# Binder variants against the RecR Toprim domain

The site on the Toprim domain of recombination protein RecR, from Xanthomonas euvesicatoria pv. vesicatoria, posed a problem of mixed chemistry. Its leucines, prolines and aromatic rings lay among charged side chains and glycine-containing loop, so a binder had to cover nonpolar surface without burying polar groups unpartnered.

Target sequence: QQLCVVESPADRLAIEHATGYRGLYFILQGRLSPLDGIGPRELGLDRLGERLAAGEVTEMIIATNATVEGEATAHYLAQLARQHAVRPSRLAQGMP

Starting minibinder, 87 residues: QRMVTVEYEGERATLPEDEYQMYYRYWLLASRQYMRENGGRLDSDEVFREIARKLDNPIVRVVFGALKDLYSDEEIIEKIEELEAQQ

Predicted complex (target, then binder):
């Protein structure tokens, strides 16, 4: 299965409206931000890791924003996916 | 889980390796953004000072301070180029 990771519910809606993607979503409700004290645990990435370890996900579509924090989040997510034998991919920057 | 210990200005911070790697990548991406805003030049001391002004977490300050001391500006640029080449 594919899992699309977004920063917010609005990002999910934008992807649903702009694409034909109808798979699963993981909504971070934020992004990695050292300045705001938001690390992997605060974002719930341990729960995401457990979901990947369950073996149902084969591809992670990383649709975080094109900001320093969004790109940092994307790099962390890609590493996490690879650790669980899940293929990471990056959705084009500039998505609404 | 594996832990990393870093030191800056006599203060120590110990954190999980995955969090350390996240700070390291953030540091590279923040440095890249600085270069985009400053004509391709990097001043990592200024990048650190800008980050430090906004921080209220001493552990995070120690991590970024250690990263600033660990790498020269030229090394940071090389690491950014390596990161981009893997996209």
């Amino acid at each position: 299965q594919q899992l699309c990771v977004v920063e917010s519910p609005a990002d999910r809606l934008a992807i649903e409206h702009a694409t034909g993607y109808r798979g699963l979503y993981f909504i971070l409700q934020g992004r990695l931000s050292p300045l705001d004290g938001i690390g992997p645990r605060e974002l719930g990435l341990d729960r995401l890791g457990e979901r990947l370890a369950a073996g149902e996900v084969t591809e992670m579509i990383i649709a975080t924003n094109a900001t320093v924090e969004g790109e940092a989040t994307a790099h962390y997510l890609a590493q996490l996916a690879r650790q669980h034998a899940v293929r990471p991919s990056r959705l084009a920057q500039g998505m609404p | 889980q594996r832990m990393v210990t870093v030191e800056y200005e006599g203060e120590r911070a110990t954190l999980p390796e995955d969090e350390y790697q996240m700070y390291y990548r953030y540091w590279l991406l923040a440095s890249r953004q600085y270069m985009r805003e400053n004509g391709g030049r990097l001043d990592s001391d200024e990048v650190f000072r800008e980050i430090a002004r906004k921080l209220d977490n001493p552990i995070v300050r120690v991590v970024f301070g250690a990263l600033k001391d660990l790498y020269s500006d030229e090394e940071i640029i090389e690491k950014i180029e390596e990161l981009e080449a893997q996209q």

All structures and binding outcomes described here were predicted by computation, and none was measured. Each mutant was made from the best design so far, the incumbent, and ranked against it.

## The target stretch from L32 to E42

The first mutant combined E to R at position 19, I to M at position 51 and L to F at position 83. Binding-wise, it was predicted to be impaired. The binder's E19 and I51 had only grazed target P40 and L35, respectively, while its L83 had rested on target H75. The mutant could not be placed reliably on the target, and no single swap could be blamed.

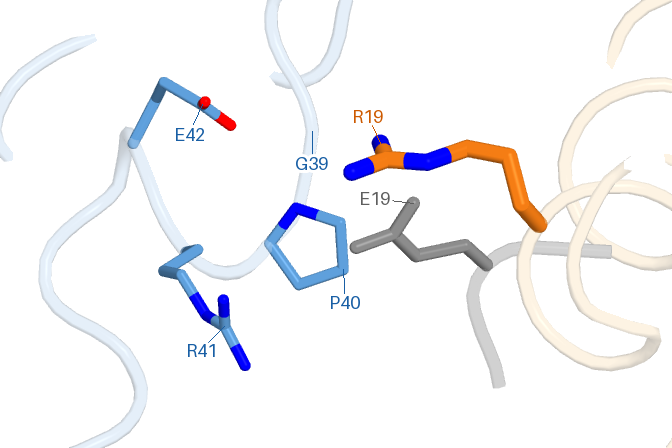
E to R at binder position 19, with the old side chain in gray, the new one in orange and target G39, P40, R41 and E42 in blue. In every panel, a dashed line is a polar contact in that particular model; a bond that most other predictions lack is treated as absent in the text.

With E to N at position 19 alone, predicted recognition of the target was poorer. A shorter, neutral amide replaced the helix 1 glutamate that had brushed target P40. No dependable binding geometry emerged to explain the loss, but removing the negative charge was evidently not enough to help.

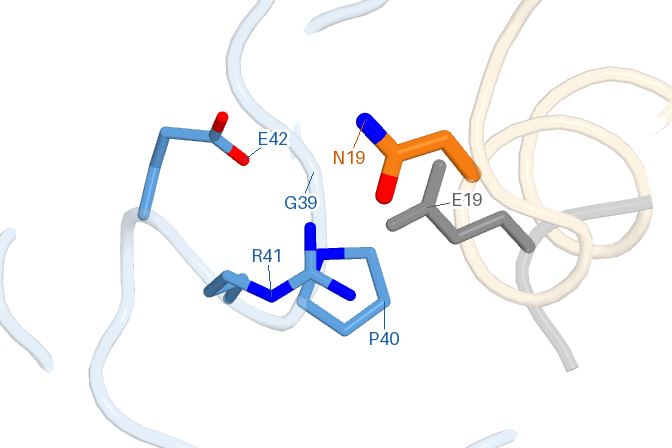
E to N at binder position 19, beside target G39, P40, R41 and E42.

Given M to W at position 22, I to L at position 51 and V to F at position 60, the binder was expected to bind worse. Its M22 had lain against target L32 and P34, its V60 against P34, and its I51 just within reach of L35. The added aromatic bulk may have crowded the proline, although the mutant's placement was too uncertain to show this.

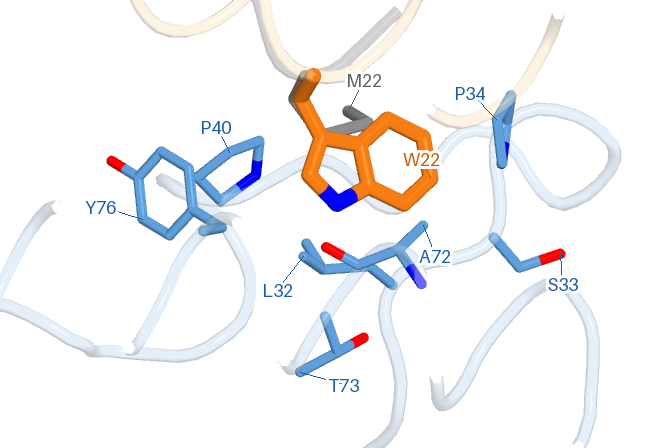
M to W at binder position 22, among target residues including L32, P34, P40 and Y76.

Binding was evaluated for D to P at position 18, L to M at position 55 and V to T at position 60, which together hurt it in the prediction. Binder D18 had hydrogen-bonded to target Y76, while binder L55 and V60 had covered target L35 and P34. Proline could not supply that hydrogen bond, one possible cost in a mutant that yielded no trustworthy complex.

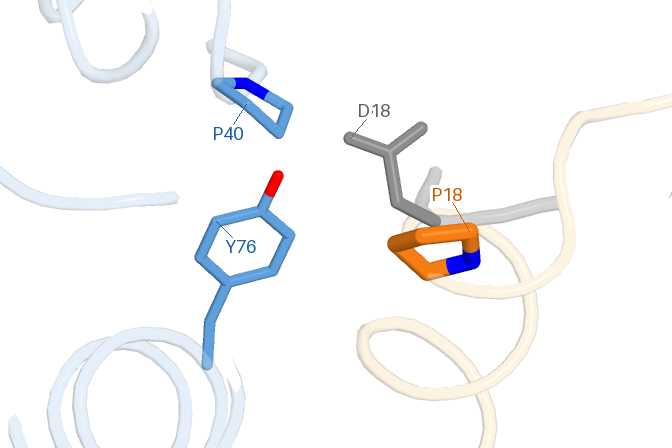
D to P at binder position 18, near target P40 and Y76.

The mutant with M to P at position 22 and F to N at position 64 was impaired in modelled binding. Both original side chains had touched target P34, and their replacements could not be located with confidence. Proline may have distorted helix 1, and asparagine offered little nonpolar surface in place of the ring. The starting design remained the incumbent.

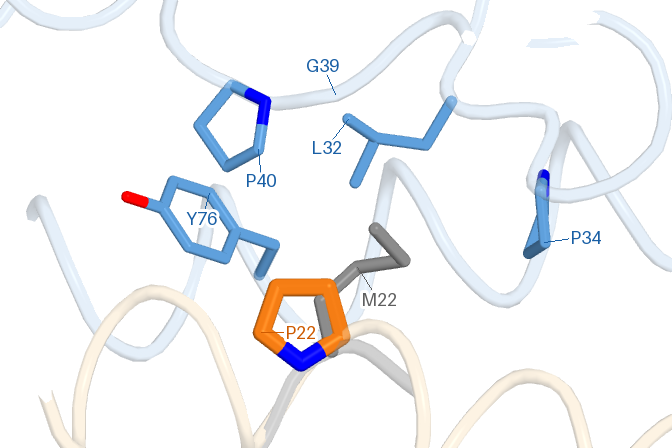
M to P at binder position 22, laid onto the earlier design's pose, with target L32, P34, G39, P40 and Y76.

With E to Y at position 19, predicted recognition of the target was far better. Where glutamate had skimmed target P40, tyrosine lay along G39, P40, R41 and E42, hydrogen-bonding to E42 and the backbone of R41. A broad ring with a polar tip apparently suited this stretch as glutamate, arginine and asparagine had not. Elsewhere, binder R25 left target H75 to bond with Q79, binder L29 met H75, and the backbone of binder Q86 bonded to target R82. This mutant became the incumbent.

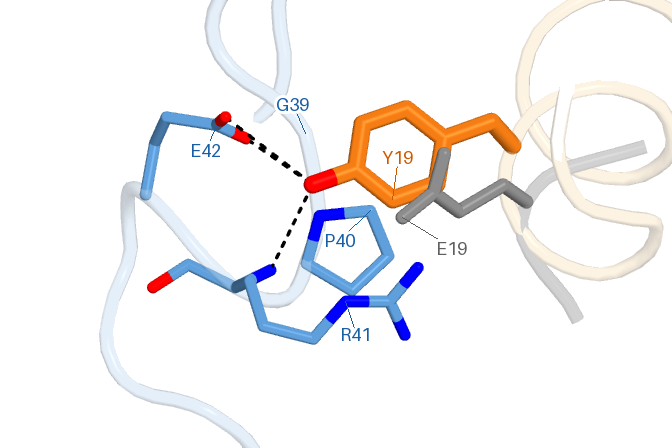
E to Y at binder position 19, beside target G39, P40, R41 and E42.

Given L to S at position 55 and V to S at position 60, the binder was expected to bind better. Its S55 kept the leucine's contact with target L35 and added a hydrogen bond to that residue's backbone, while its S60 largely withdrew from target P34. Binder M22 reached target G39 and binder R25 returned to H75, as the recent Q79 and R82 bonds and the L29 contact with H75 lapsed. Small hydroxyl side chains may have suited the exposed backbone here, though neither swap was tested alone. Both were carried forward.

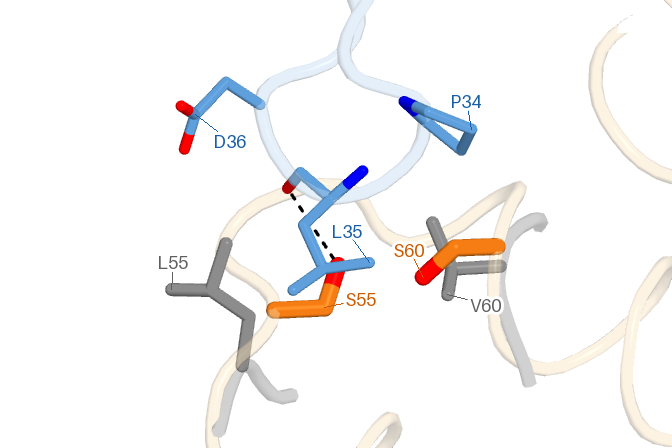
L to S at binder position 55 and V to S at position 60, with target P34, L35 and D36.

## The target's H75 face and the rim around P34

Binding was evaluated for R to F at position 25, which was predicted to hurt it. Arginine had both leaned on target H75 and hydrogen-bonded to it, whereas phenylalanine kept only the packing. In this background, the ring seemed to give up a polar interaction without gaining surface in return.

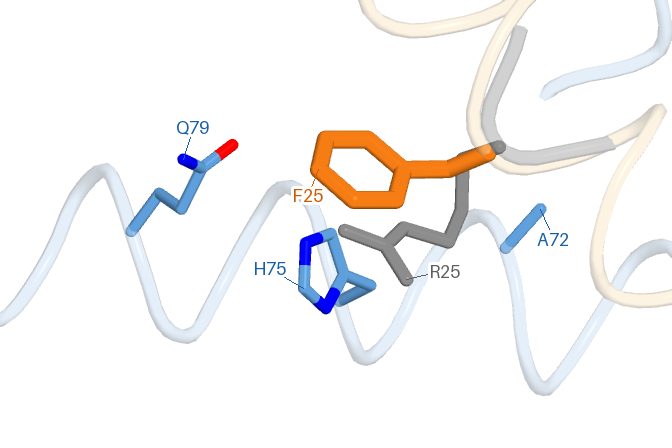
R to F at binder position 25, facing target A72, H75 and Q79.

The next mutant carried D to N at position 18, Y to R at position 23 and F to L at position 64, and its computed binding was severely impaired. In the incumbent, D18 formed a salt bridge with target R41 and a hydrogen bond with Y76, while binder Y23 and F64 pressed on target P34. No reliable arrangement was found afterward. Losing the charge, the rings or both could have been responsible.

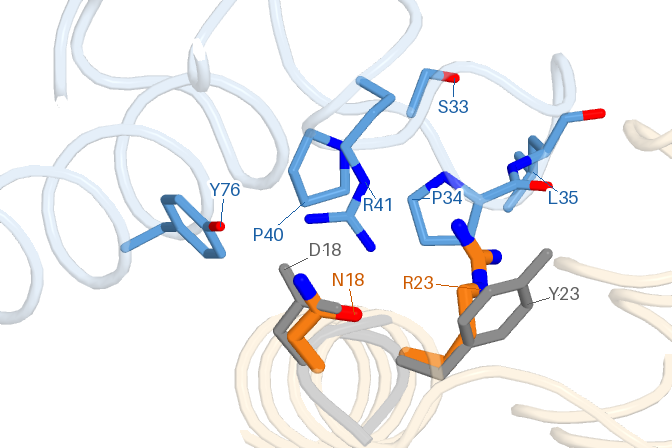
D to N at binder position 18 and Y to R at position 23, laid onto the earlier design's pose near target P34, R41 and Y76.

With Y to E at position 19 and N to D at position 57, predicted recognition was far poorer. The tyrosine that had spanned target G39 to E42 was gone, as was the loop asparagine that had bonded to the backbone of target P34 and L35 and touched G37. An added acid near target D36 might have compounded the loss, but the complex was too poorly defined to tell.

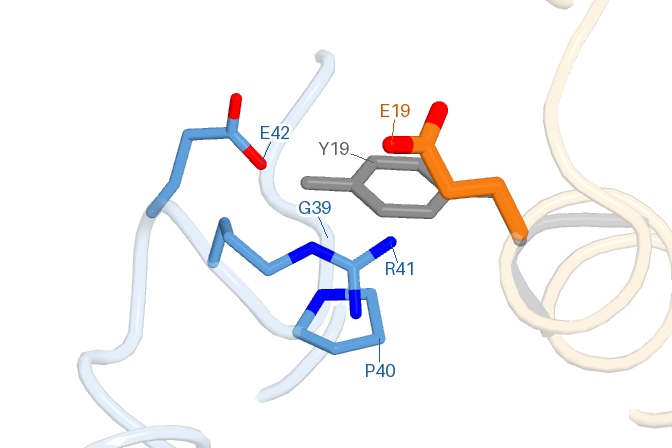
Y to E at binder position 19, laid onto the earlier design's pose beside target G39, P40, R41 and E42.

Given L to A at position 29, the binder was expected to bind worse. Alanine kept the leucine's contacts with target E71 and A72 and added V68, so local packing did not explain the result. Binder Q21 and R25 settled against target Y76, but binder D18 lost its polar links to R41 and Y76, and R25 its hydrogen bond to H75. The helix may have shifted at the expense of those bonds.

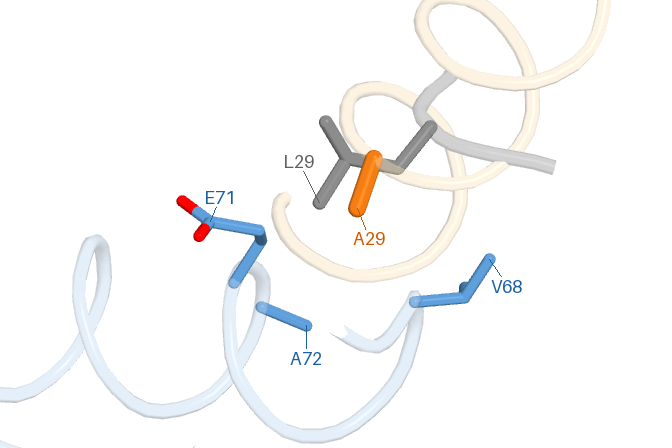
L to A at binder position 29, facing target V68, E71 and A72.

Binding was evaluated for Y to N at position 19, Y to F at position 23 and D to G at position 56, which hurt it greatly in the prediction. Binder Y23 had touched target P34, and binder D56 had shared a backbone hydrogen bond with target L35 while sitting near the like-charged D36. The mutant had no well-defined position on the target. Loss of the binder's Y19 contacts was a plausible cause, though it was not isolated.

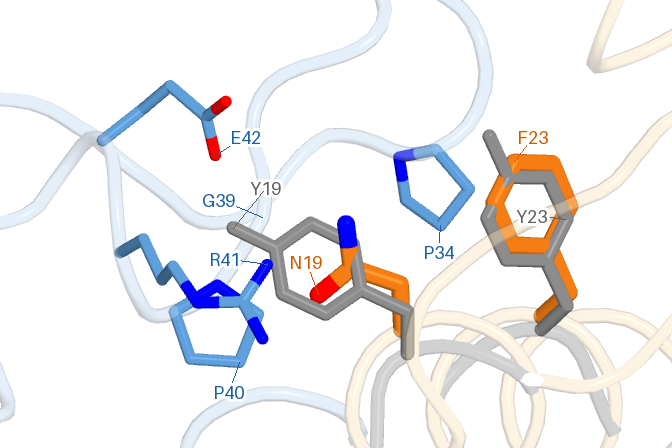
Y to N at binder position 19 and Y to F at position 23, with target P34 and G39 to E42.

Another mutant joined Q to K at position 1, P to K at position 16 and N to V at position 57. Binding-wise, it was predicted to be strongly impaired. Binder Q1 and P16 had scarcely reached target R41, and neither lysine found a lasting partner. Valine rested on target D36 without the asparagine's hydrogen bonds, binder D56 lost its bond to target L35, and binder Y19 stopped packing against E42. New contacts from binder S60 to the P34 backbone and from binder F64 to L35 apparently did not compensate.

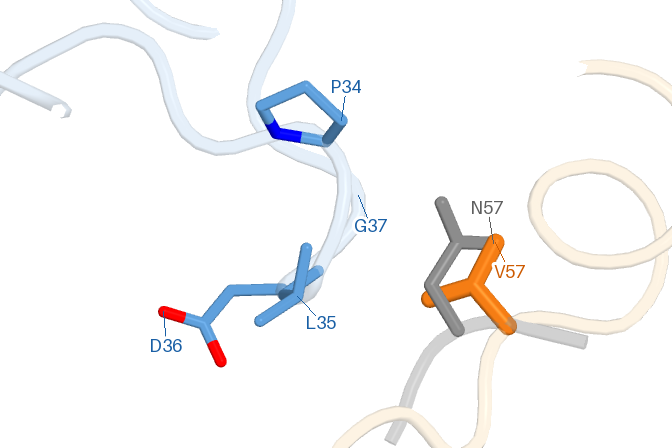
N to V at binder position 57, beside target P34, L35, D36 and G37.

## The binder's first and third helices

With Y to E at position 19 and L to I at position 29, modelled recognition was poorer. Glutamate touched target P40 and formed a salt bridge with R41, but lacked the tyrosine's reach to G39 and E42. Isoleucine kept target E71 and A72 and added V68. The salt bridge seemed an inadequate substitute for the ring, although the isoleucine may also have contributed.

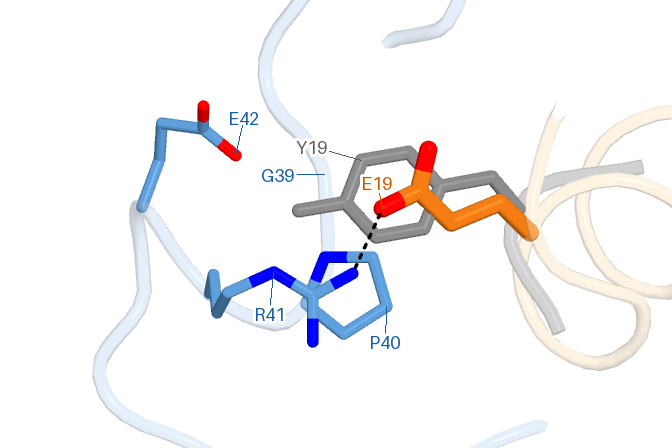
Y to E at binder position 19, with target G39, P40, R41 and E42.

Given R to F at position 25, L to A at position 29 and N to L at position 57, the binder was expected to bind better. Where arginine had engaged only target H75, F25 spread across A72, H75, Y76 and Q79. Binder A29 added target V68, binder Y26 reached A72, and binder Q21 met Y76. Binder D18 lost its polar links, and L57 only skirted target P34 to G37, without the asparagine's hydrogen bonds.

The swaps at 25 and 29 had each ranked worse alone. Alanine may have let the helix settle so that the ring could seat fully, but the pair was never tested without L57. All three swaps entered the new incumbent.

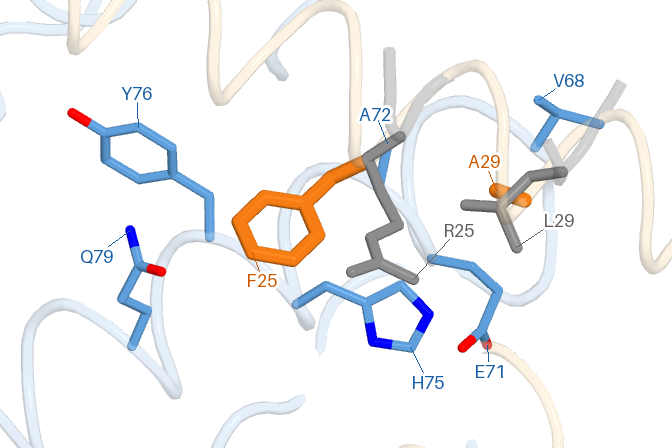
R to F at binder position 25 and L to A at position 29, facing target V68, E71, A72, H75, Y76 and Q79.

Binding was evaluated for Y to R at position 26, which was predicted to hurt it badly. The tyrosine had bridged both parts of the site, touching target P34 and L35 on one side and V68, E69 and A72 on the other. Arginine gave no convincing complex despite the nearby acid, suggesting that a flexible, charged chain could not fill the ring's place.

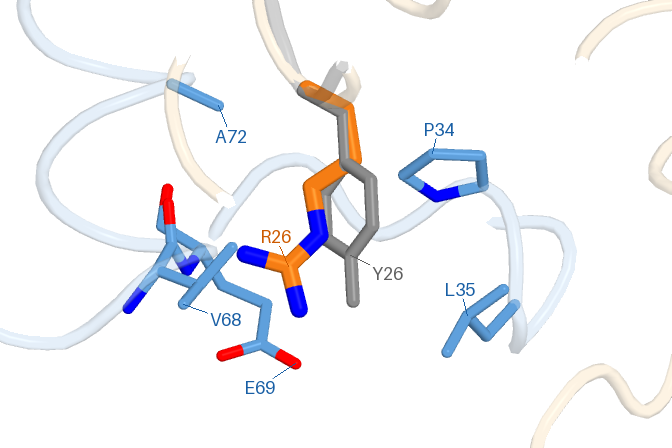
Y to R at binder position 26, laid onto the earlier design's pose among target P34, L35, V68, E69 and A72.

For A to S at position 66, predicted binding was essentially unchanged. Neither side chain at this helix 3 position made sustained contact with the target, which probably explained the indifference. The swap was not kept.

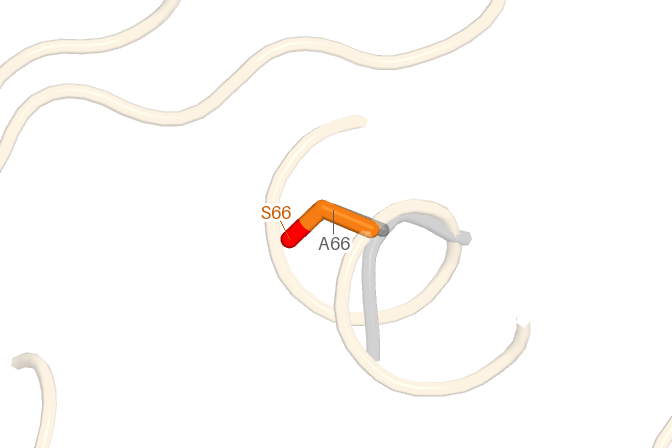
A to S at binder position 66, with no target residue close enough to be drawn.

## The whole interface

The best design overall carried Y19, F25, A29, S55, L57 and S60. It was predicted to bind far better than the start, with a confidently modelled interface.

Final sequence: QRMVTVEYEGERATLPEDYYQMYYFYWLAASRQYMRENGGRLDSDEVFREIARKSDLPISRVVFGALKDLYSDEEIIEKIEELEAQQ

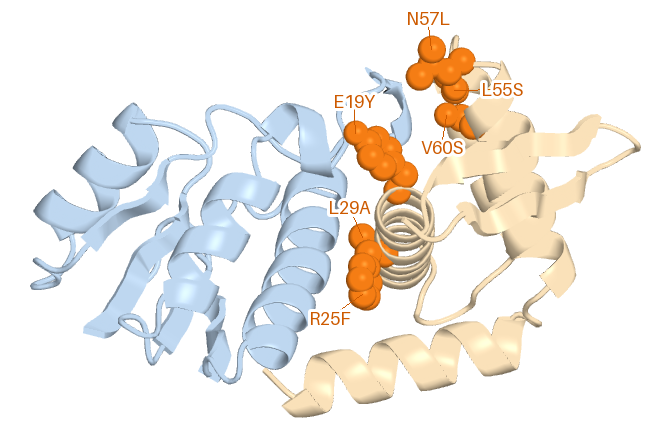
The whole final complex, with the target in pale blue, the binder in pale orange and side chains that differ from the start as orange spheres.

The predictions favored an interface carried by aromatic residues on binder helix 1. The clearest evidence was for tyrosine at 19, which combined packing and hydrogen bonding along target G39 to E42, and tyrosine at 26, between target P34 and the helix bearing V68. Phenylalanine at 25 and a small alanine at 29 were favored only in combination, alongside leucine at 57.

Around target P34, the favored designs retained the nonpolar surfaces of binder M22, Y23 and F64, although these were changed only in mutants with several swaps. Serines at 55 and 60 helped as a pair, and in the final model it was S60 that bonded to the target backbone. Binder D18, L83 and Q86 lined the edges at target Y76, H75 and R82, respectively.

The predictions argued against glutamate, arginine or asparagine at binder position 19, arginine at 26, and either F25 or A29 on its own. Less directly, they disfavored combinations that put proline into helix 1, added bulky rings at 22 and 60, or stripped the existing aromatic cover from target P34.